# Fitting a helical minibinder to the Pam3 plug protein gp18

How does a helix grip a surface made of strands and loops? This site on gp18, a baseplate plug protein of the cyanophage Pam3, mixes exposed backbone and polar side chains with scattered hydrophobic patches. A binder has to cover the greasy parts while offering hydrogen bonds to the polar groups it takes away from water.

The target sequence: MIMQQIPVTQSPHQEQTFEFNGTKIRLTLRFNSVGRFWAMDVFELVNQKQICTGQALACGVPLLVRSTQPYFFFLEDESGAELDPMEISDLGTRCFLYIGEKSS

The starting minibinder, 85 residues long: SLKQKLDAFQGKVDSLITLILIIKKTKDPERKANFADDGVEQLAELASMAYNIRKDDPDLSEETENYLIYEVKRQGEDLVKVINQ

Co-folded model of the target and the binder:
């Protein structure tokens, strides 16, 4: 199973496009200052399909693993303690976002 | 289009399923409460999406209409369950 790191920044609203296993994905990340969590939207450009909106990010939980997509997201806390990114500065510094292929 | 609306609905369902797992694993009471509050908001949006699709597309198949109704109910029940534990 291949895991690809998604390069993210600390900007509280950021958007990028990238390709994973032939699928062109638009990823939007927003920091929710009231709830103190990062959230993501995932959109497939070729299919013009909204895959999720406002998906809260937590460490150690495979994100969207139960969707029909052949991929999932994973947030890793580098400290190993599975501490969620509660500050803007936590993303891309301590917590790293990955996209991976679902396996059977 | 109806396809786009149904895709967005399913995407919100998938996000809420993941959020319910996050709430279940979260032990810090403040963090759990914040995720639960987001969950209630996401469920309300899901219900609104289902209502608007049914209202705007009155010729939906029985299967599609049942999917919209039952998915909102299922997610609501699952959310309440994890919030109360």
């Amino acid at each position: 199973m291949i895991m690809q790191q998604i390069p993210v920044t600390q900007s509280p609203h950021q958007e990028q496009t990238f390709e994973f296993n032939g699928t062109k994905i638009r990823l939007t990340l927003r920091f929710n200052s009231v709830g103190r969590f990062w959230a993501m939207d995932v959109f497939e450009l070729v299919n013009q399909k909204q895959i999720c909106t406002g998906q809260a990010l937590a460490c150690g939980v495979p994100l969207l693993v139960r969707s029909t997509q052949p991929y999932f997201f994973f947030l890793e806390d580098e400290s190993g303690a599975e501490l969620d990114p509660m500050e803007i500065s936590d993303l891309g510094t301590r917590c790293f976002l990955y996209i991976g292929e679902k396996s059977s | 289009s109806l396809k786009q609306k149904l895709d967005a609905f399913q995407g919100k369902v998938d996000s809420l399923i993941t959020l319910i797992l996050i709430i279940k694993k979260t032990k810090d009471p403040e963090r759990k409460a914040n995720f639960a509050d987001d969950g209630v908001e996401q469920l309300a949006e899901l219900a609104s999406m289902a209502y608007n699709i049914r209202k705007d597309d009155p010729d939906l198949s029985e299967e599609t209409e049942n999917y919209l109704i039952y998915e909102v109910k299922r997610q609501g029940e699952d959310l309440v369950k994890v919030i109360n534990q």

Every structure here is a model, and every effect on binding is predicted from those models rather than measured.

At the start, binder helix 1 runs along the target strand carrying K49, T53 and Q55 and reaches the loop from A58 to S67. Helix 2 covers target F37 and its neighbors. Each variant is made from the best design so far and compared with it.

## The F37 patch and the flanks of helix 1

Binder F35, on helix 2, rests against target F37 and A56. The swap F35W is expected to lower affinity sharply. The variant has no reliable modelled placement on the target, so its contacts cannot be read. The larger indole ring may not fit the interface as it is arranged here.

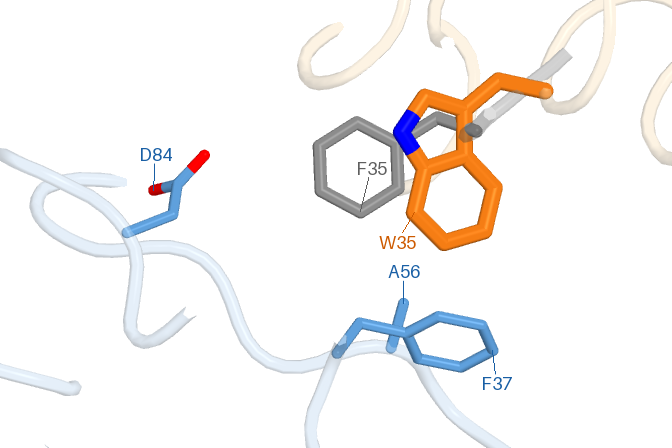
F35W near target F37, A56 and D84, with the old side chain in gray, the new one in orange and target residues in blue. Only one of the repeated predictions is pictured each time, with dashes for its possible hydrogen bonds; a bond that most other predictions lack is treated as absent in the text.

The binder is next changed by Q10E, at a helix 1 position with no lasting target contact. What follows is a predicted impairment of binding. The glutamate finds no steady partner either, so the contacts do not explain the loss.

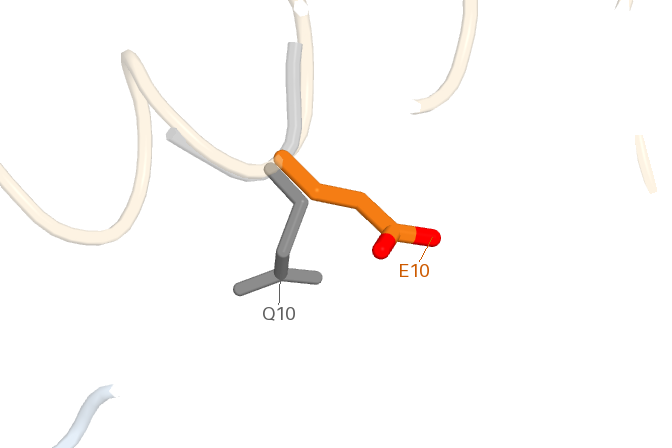
Q10E, with no target residue close enough to be drawn.

K25R replaces a binder lysine that hydrogen-bonds to the backbone of target C59 and lies against V61. Judged against the best design so far, the variant's predicted hold is far looser, and no trustworthy bound arrangement emerges. The charge is unchanged, so arginine's broader tip may be awkward in this setting.

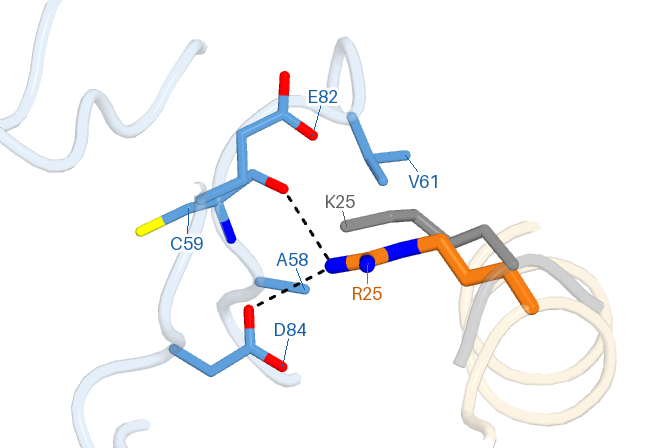
K25R beside target C59, V61, E82 and D84.

## Along the Q50 to A56 strand

Binder Q42 on helix 2 only grazes target T53 and G54. The computed consequence of Q42E for complex formation is a large loss, with the binder's position left uncertain. One possible reason is that a carboxylate sits poorly near backbone carbonyls, to which it cannot donate a hydrogen bond.

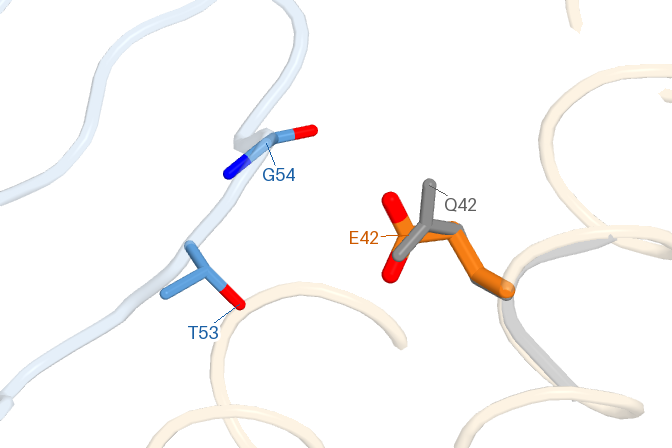
Q42E, laid onto the earlier design's pose, near target T53 and G54.

Binder G11 brushes target Q50, I51 and C52. If G11Q is made, the binder is predicted to bind far worse, and it no longer settles convincingly on the site. Glycine probably lets helix 1 approach the strand more closely than a glutamine allows.

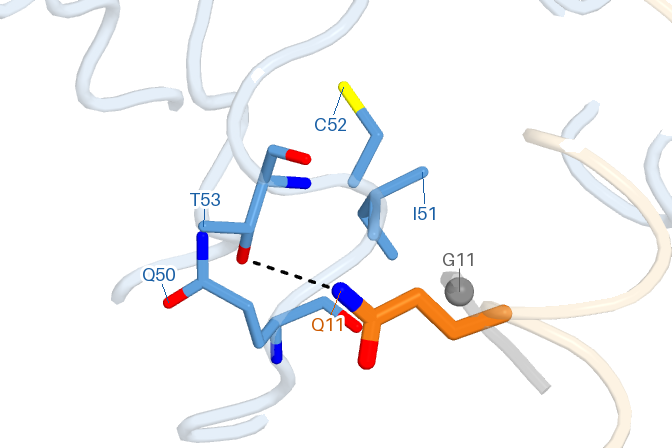
G11Q facing target Q50, I51, C52 and T53.

D38T alters a helix 2 aspartate that leans on target F37. The modelled binder is likely much looser than the best design so far, still the starting sequence, and has no dependable pose. Threonine branches close to the backbone, which may suit neither the helix nor the packing here.

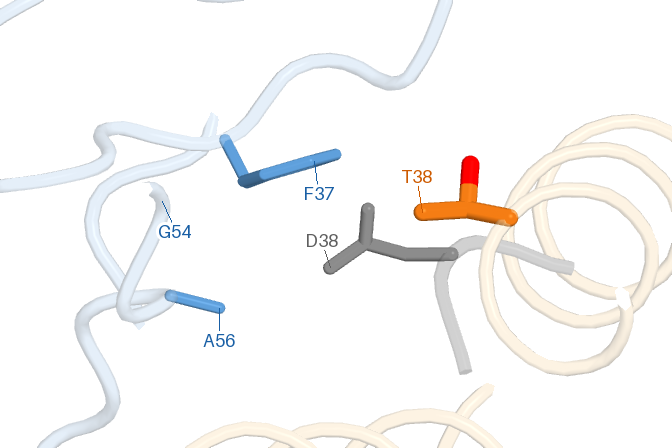
D38T near target F37, G54 and A56.

## Across both helices

One variant combines K3Q, K25R and D38Y. Binder K3 has no stable target contact, K25 meets target C59 and V61, and D38 meets F37. Together the swaps are expected to raise affinity, and all three are carried forward.

Binder Y38 keeps the contact with target F37 and adds a hydrogen bond to the G54 backbone, a natural pairing for a ring tipped with a hydroxyl. Binder R25 lies on target V61 and forms a salt bridge with E82, while Q3 stays unengaged. Elsewhere, binder R31 gains a salt bridge with target D84, and binder S15 and T18 lose their hydrogen bonds to target Q55 and L64. No one swap can take the credit, but K25R was harmful alone, so its effect seems to depend on its company.

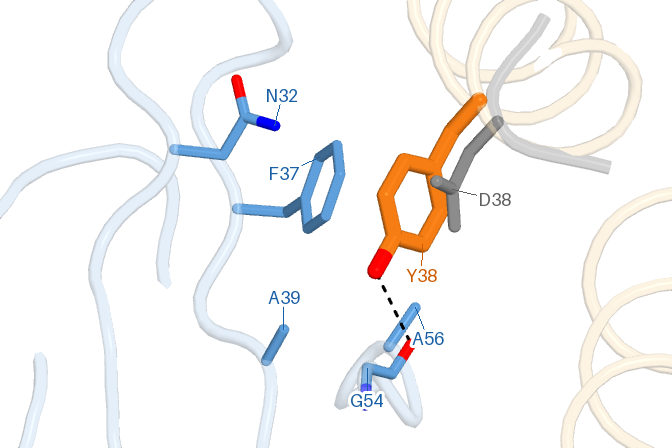
D38Y among target N32, F37, A39, G54 and A56.

The binder is then changed by D14L, L21Y and Y38N. Its D14 skims target Q55, R66 and S67, its L21 has no regular partner, and its Y38 spans target F37 and G54. A severe impairment of binding is predicted.

Binder L14 now presses on target L64, R66 and S67, and Y21 reaches target V61. Binder N38 still touches F37 but misses the G54 backbone, and binder K12 loses a hydrogen bond to target T53. Losing the tyrosine may outweigh the new packing, though the three swaps cannot be separated.

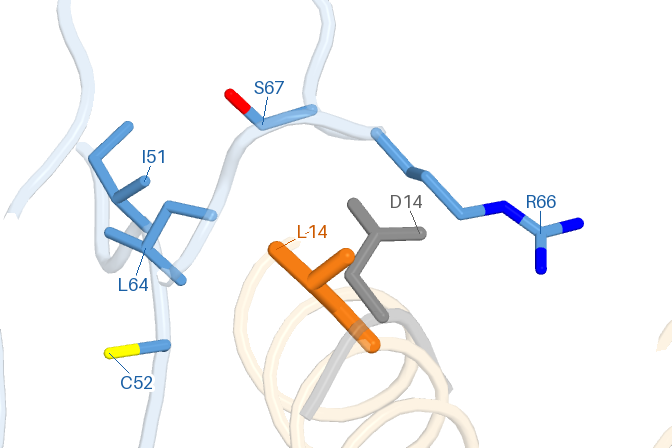
D14L near target I51, C52, L64, R66 and S67.

I17A trims a binder isoleucine that sits against target R66. Compared with the best design so far, the modelled hold is neither firmer nor looser, and isoleucine stays. Alanine still touches R66, and binder R74 comes close to that like-charged residue. The extra bulk appears to add little.

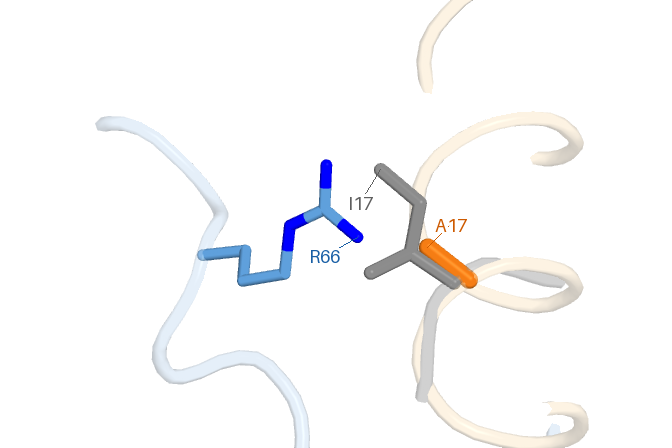
I17A beside target R66.

Y38A removes the binder ring that covers target F37, along with the hydroxyl that reaches G54. The predicted consequence is a large loss in binding, with no well-defined complex. As a lone swap, it shows that this design relies on the tyrosine, though not whether ring or hydroxyl matters more.

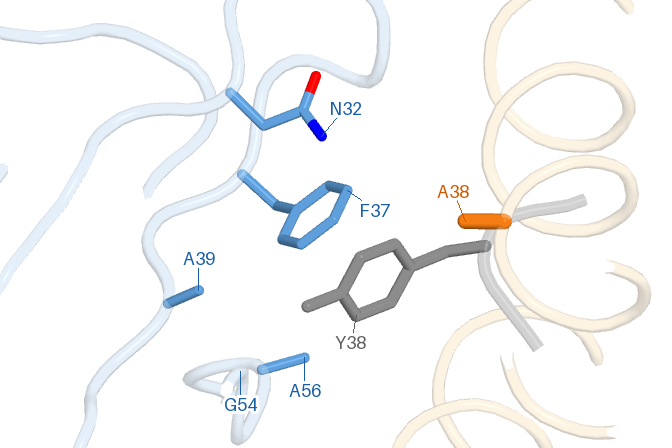
Y38A among target N32, F37, A39, G54 and A56.

## Polar contacts at G35, T53 and Q55

Binder N34 rests on target G35. With N34A, the binder is expected to bind about equally well, and the swap is not kept. Alanine makes the same contact, which suggests that the amide is dispensable.

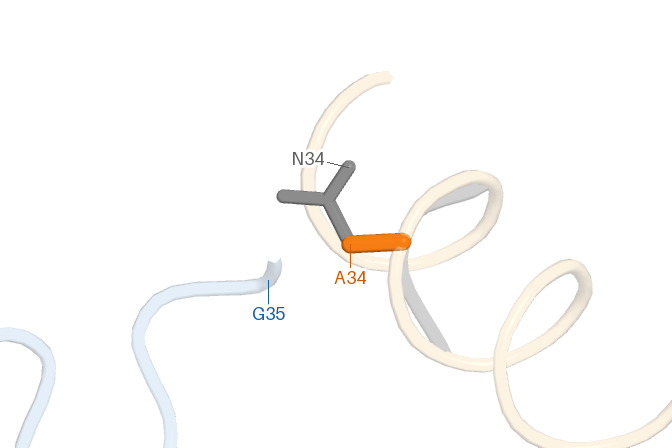
N34A next to target G35.

K12V replaces a binder lysine that lies along target T53 and hydrogen-bonds to both its backbone and side chain. The variant is computed to be roughly on par with the best design so far, so lysine remains. Valine keeps only the packing, but binder Q42 gains hydrogen bonds to the backbone of target T53 and G54, which may compensate.

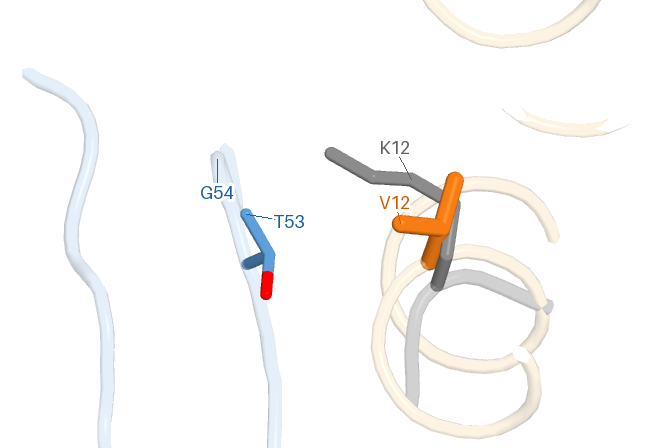
K12V beside target T53 and G54.

Binder T18 at this stage simply touches target Q55. T18D is expected to raise affinity, and it joins the best design so far. The aspartate contacts target Q55 and L63 and restores the hydrogen bond to the L64 backbone, while binder S15 regains its bond to Q55. A carboxylate is a good acceptor for an exposed backbone NH, which plausibly fastens helix 1 to this loop.

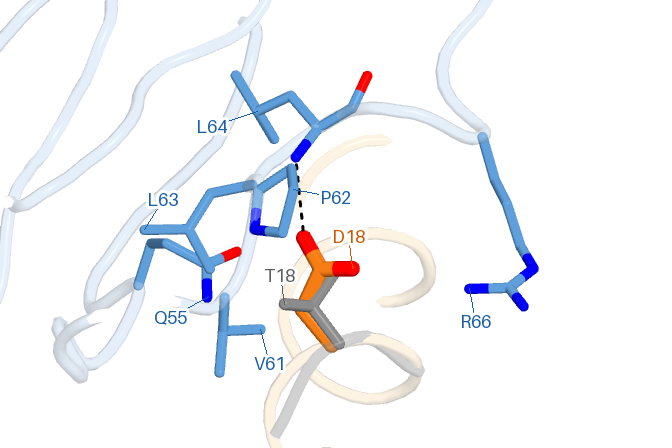
T18D near target Q55, V61, L63, L64 and R66.

The binder is changed by N34S, at the asparagine lying against target G35. No net effect on binding is predicted, and asparagine is retained. Serine hydrogen-bonds to the G35 backbone, but that bond may be worth little more than the one to water it replaces.

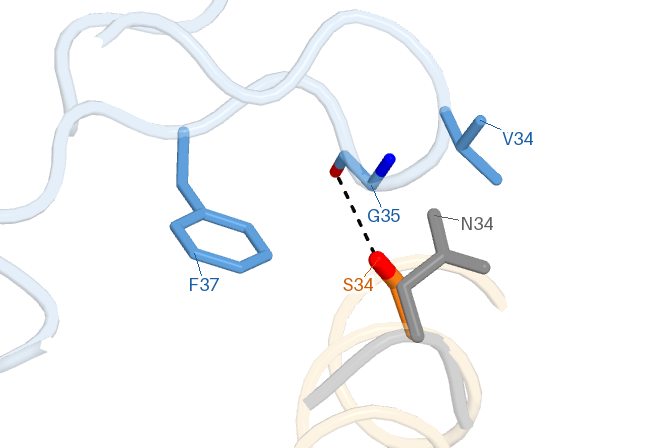
N34S near target V34, G35 and F37.

## Around A56 and Q55

F35W is now made in a design where binder F35 touches only target F37. Judged against the best design so far, the predicted hold is firmer, and the swap is kept.

Tryptophan reaches both F37 and A56. Binder D18 gains a hydrogen bond to target Q55 and leaves L63, while binder I22 loses contact with target A56 and V61. This same swap was strongly unfavorable in the starting design. The four swaps adopted since may seat the binder so that there is room for the larger ring.

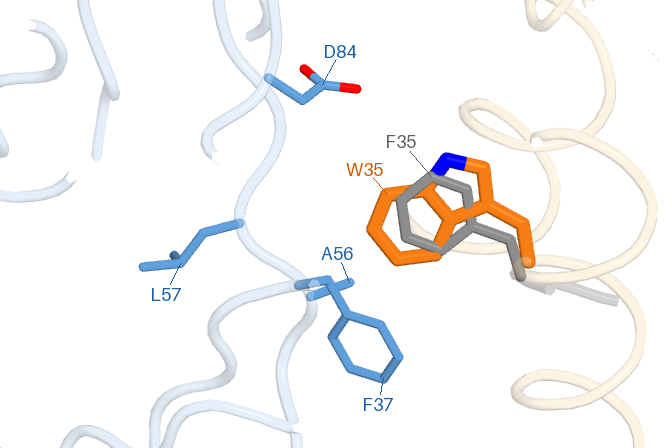
F35W beside target F37, A56, L57 and D84.

K12Q, D14Q and S15H come together on helix 1. Beforehand, binder K12 hydrogen-bonds to target T53, D14 touches target S67, and S15 hydrogen-bonds to target Q55. The computed consequence for complex formation is a large loss, and the swaps are dropped.

Binder Q12 keeps the bond to the T53 backbone but not to its side chain. Q14 contacts target L64, R66 and S67 and bonds to the S67 backbone, while H15 bonds to target G54 and Q55. Binder D18 trades its Q55 hydrogen bond for a salt bridge with target R66, and binder Q4 and A8 let go of target Q48 and Q50. Bulkier residues in the middle of the helix may lever its beginning off the strand, though no single swap can be blamed.

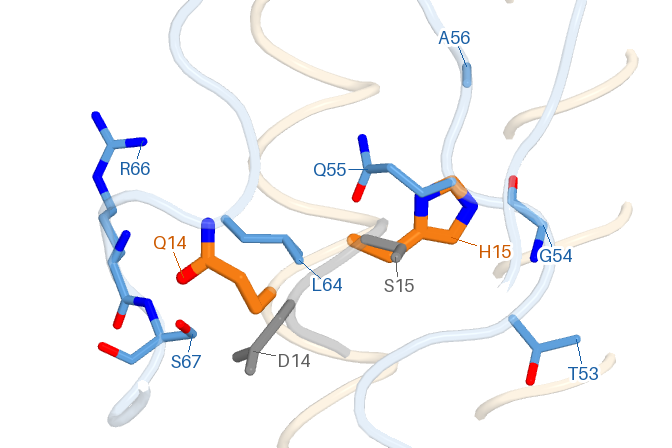
S15H and D14Q near target G54, Q55, L64, R66 and S67.

## The whole interface

The best design overall carries K3Q, T18D, K25R, F35W and D38Y. It is predicted to bind far better than the start, and its interface is modelled with confidence.

Its sequence: SLQQKLDAFQGKVDSLIDLILIIKRTKDPERKANWADYGVEQLAELASMAYNIRKDDPDLSEETENYLIYEVKRQGEDLVKVINQ

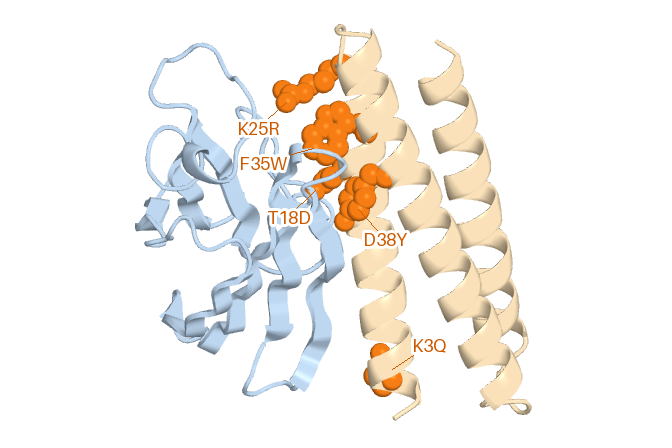
The final complex, with the target in pale blue, the binder in pale orange and the side chains that differ from the start as orange spheres.

On helix 2, the predictions favor aromatic cover for target F37. That means a tyrosine at binder position 38, which also bonds to the G54 backbone, and, with the other swaps in place, a tryptophan at 35 that extends to A56. Nearby, binder R31 holds the backbone of target G35 and R36.

On helix 1, they favor compact polar residues facing target Q55: serine at 15 and an aspartate at 18 that also engages the L64 backbone. Binder R25 ends up linking the backbone of target C59 with acidic D84, but it was favored only as part of a combination. Positions 12, 17 and 34 tolerate the smaller side chains tried singly.

The predictions argue against glutamine in place of G11, glutamate at 10 or 42, and shrinking Y38. They also warn against adding contacts at the expense of existing ones, and against assuming that a larger side chain at 25 or 35 behaves the same way in every design.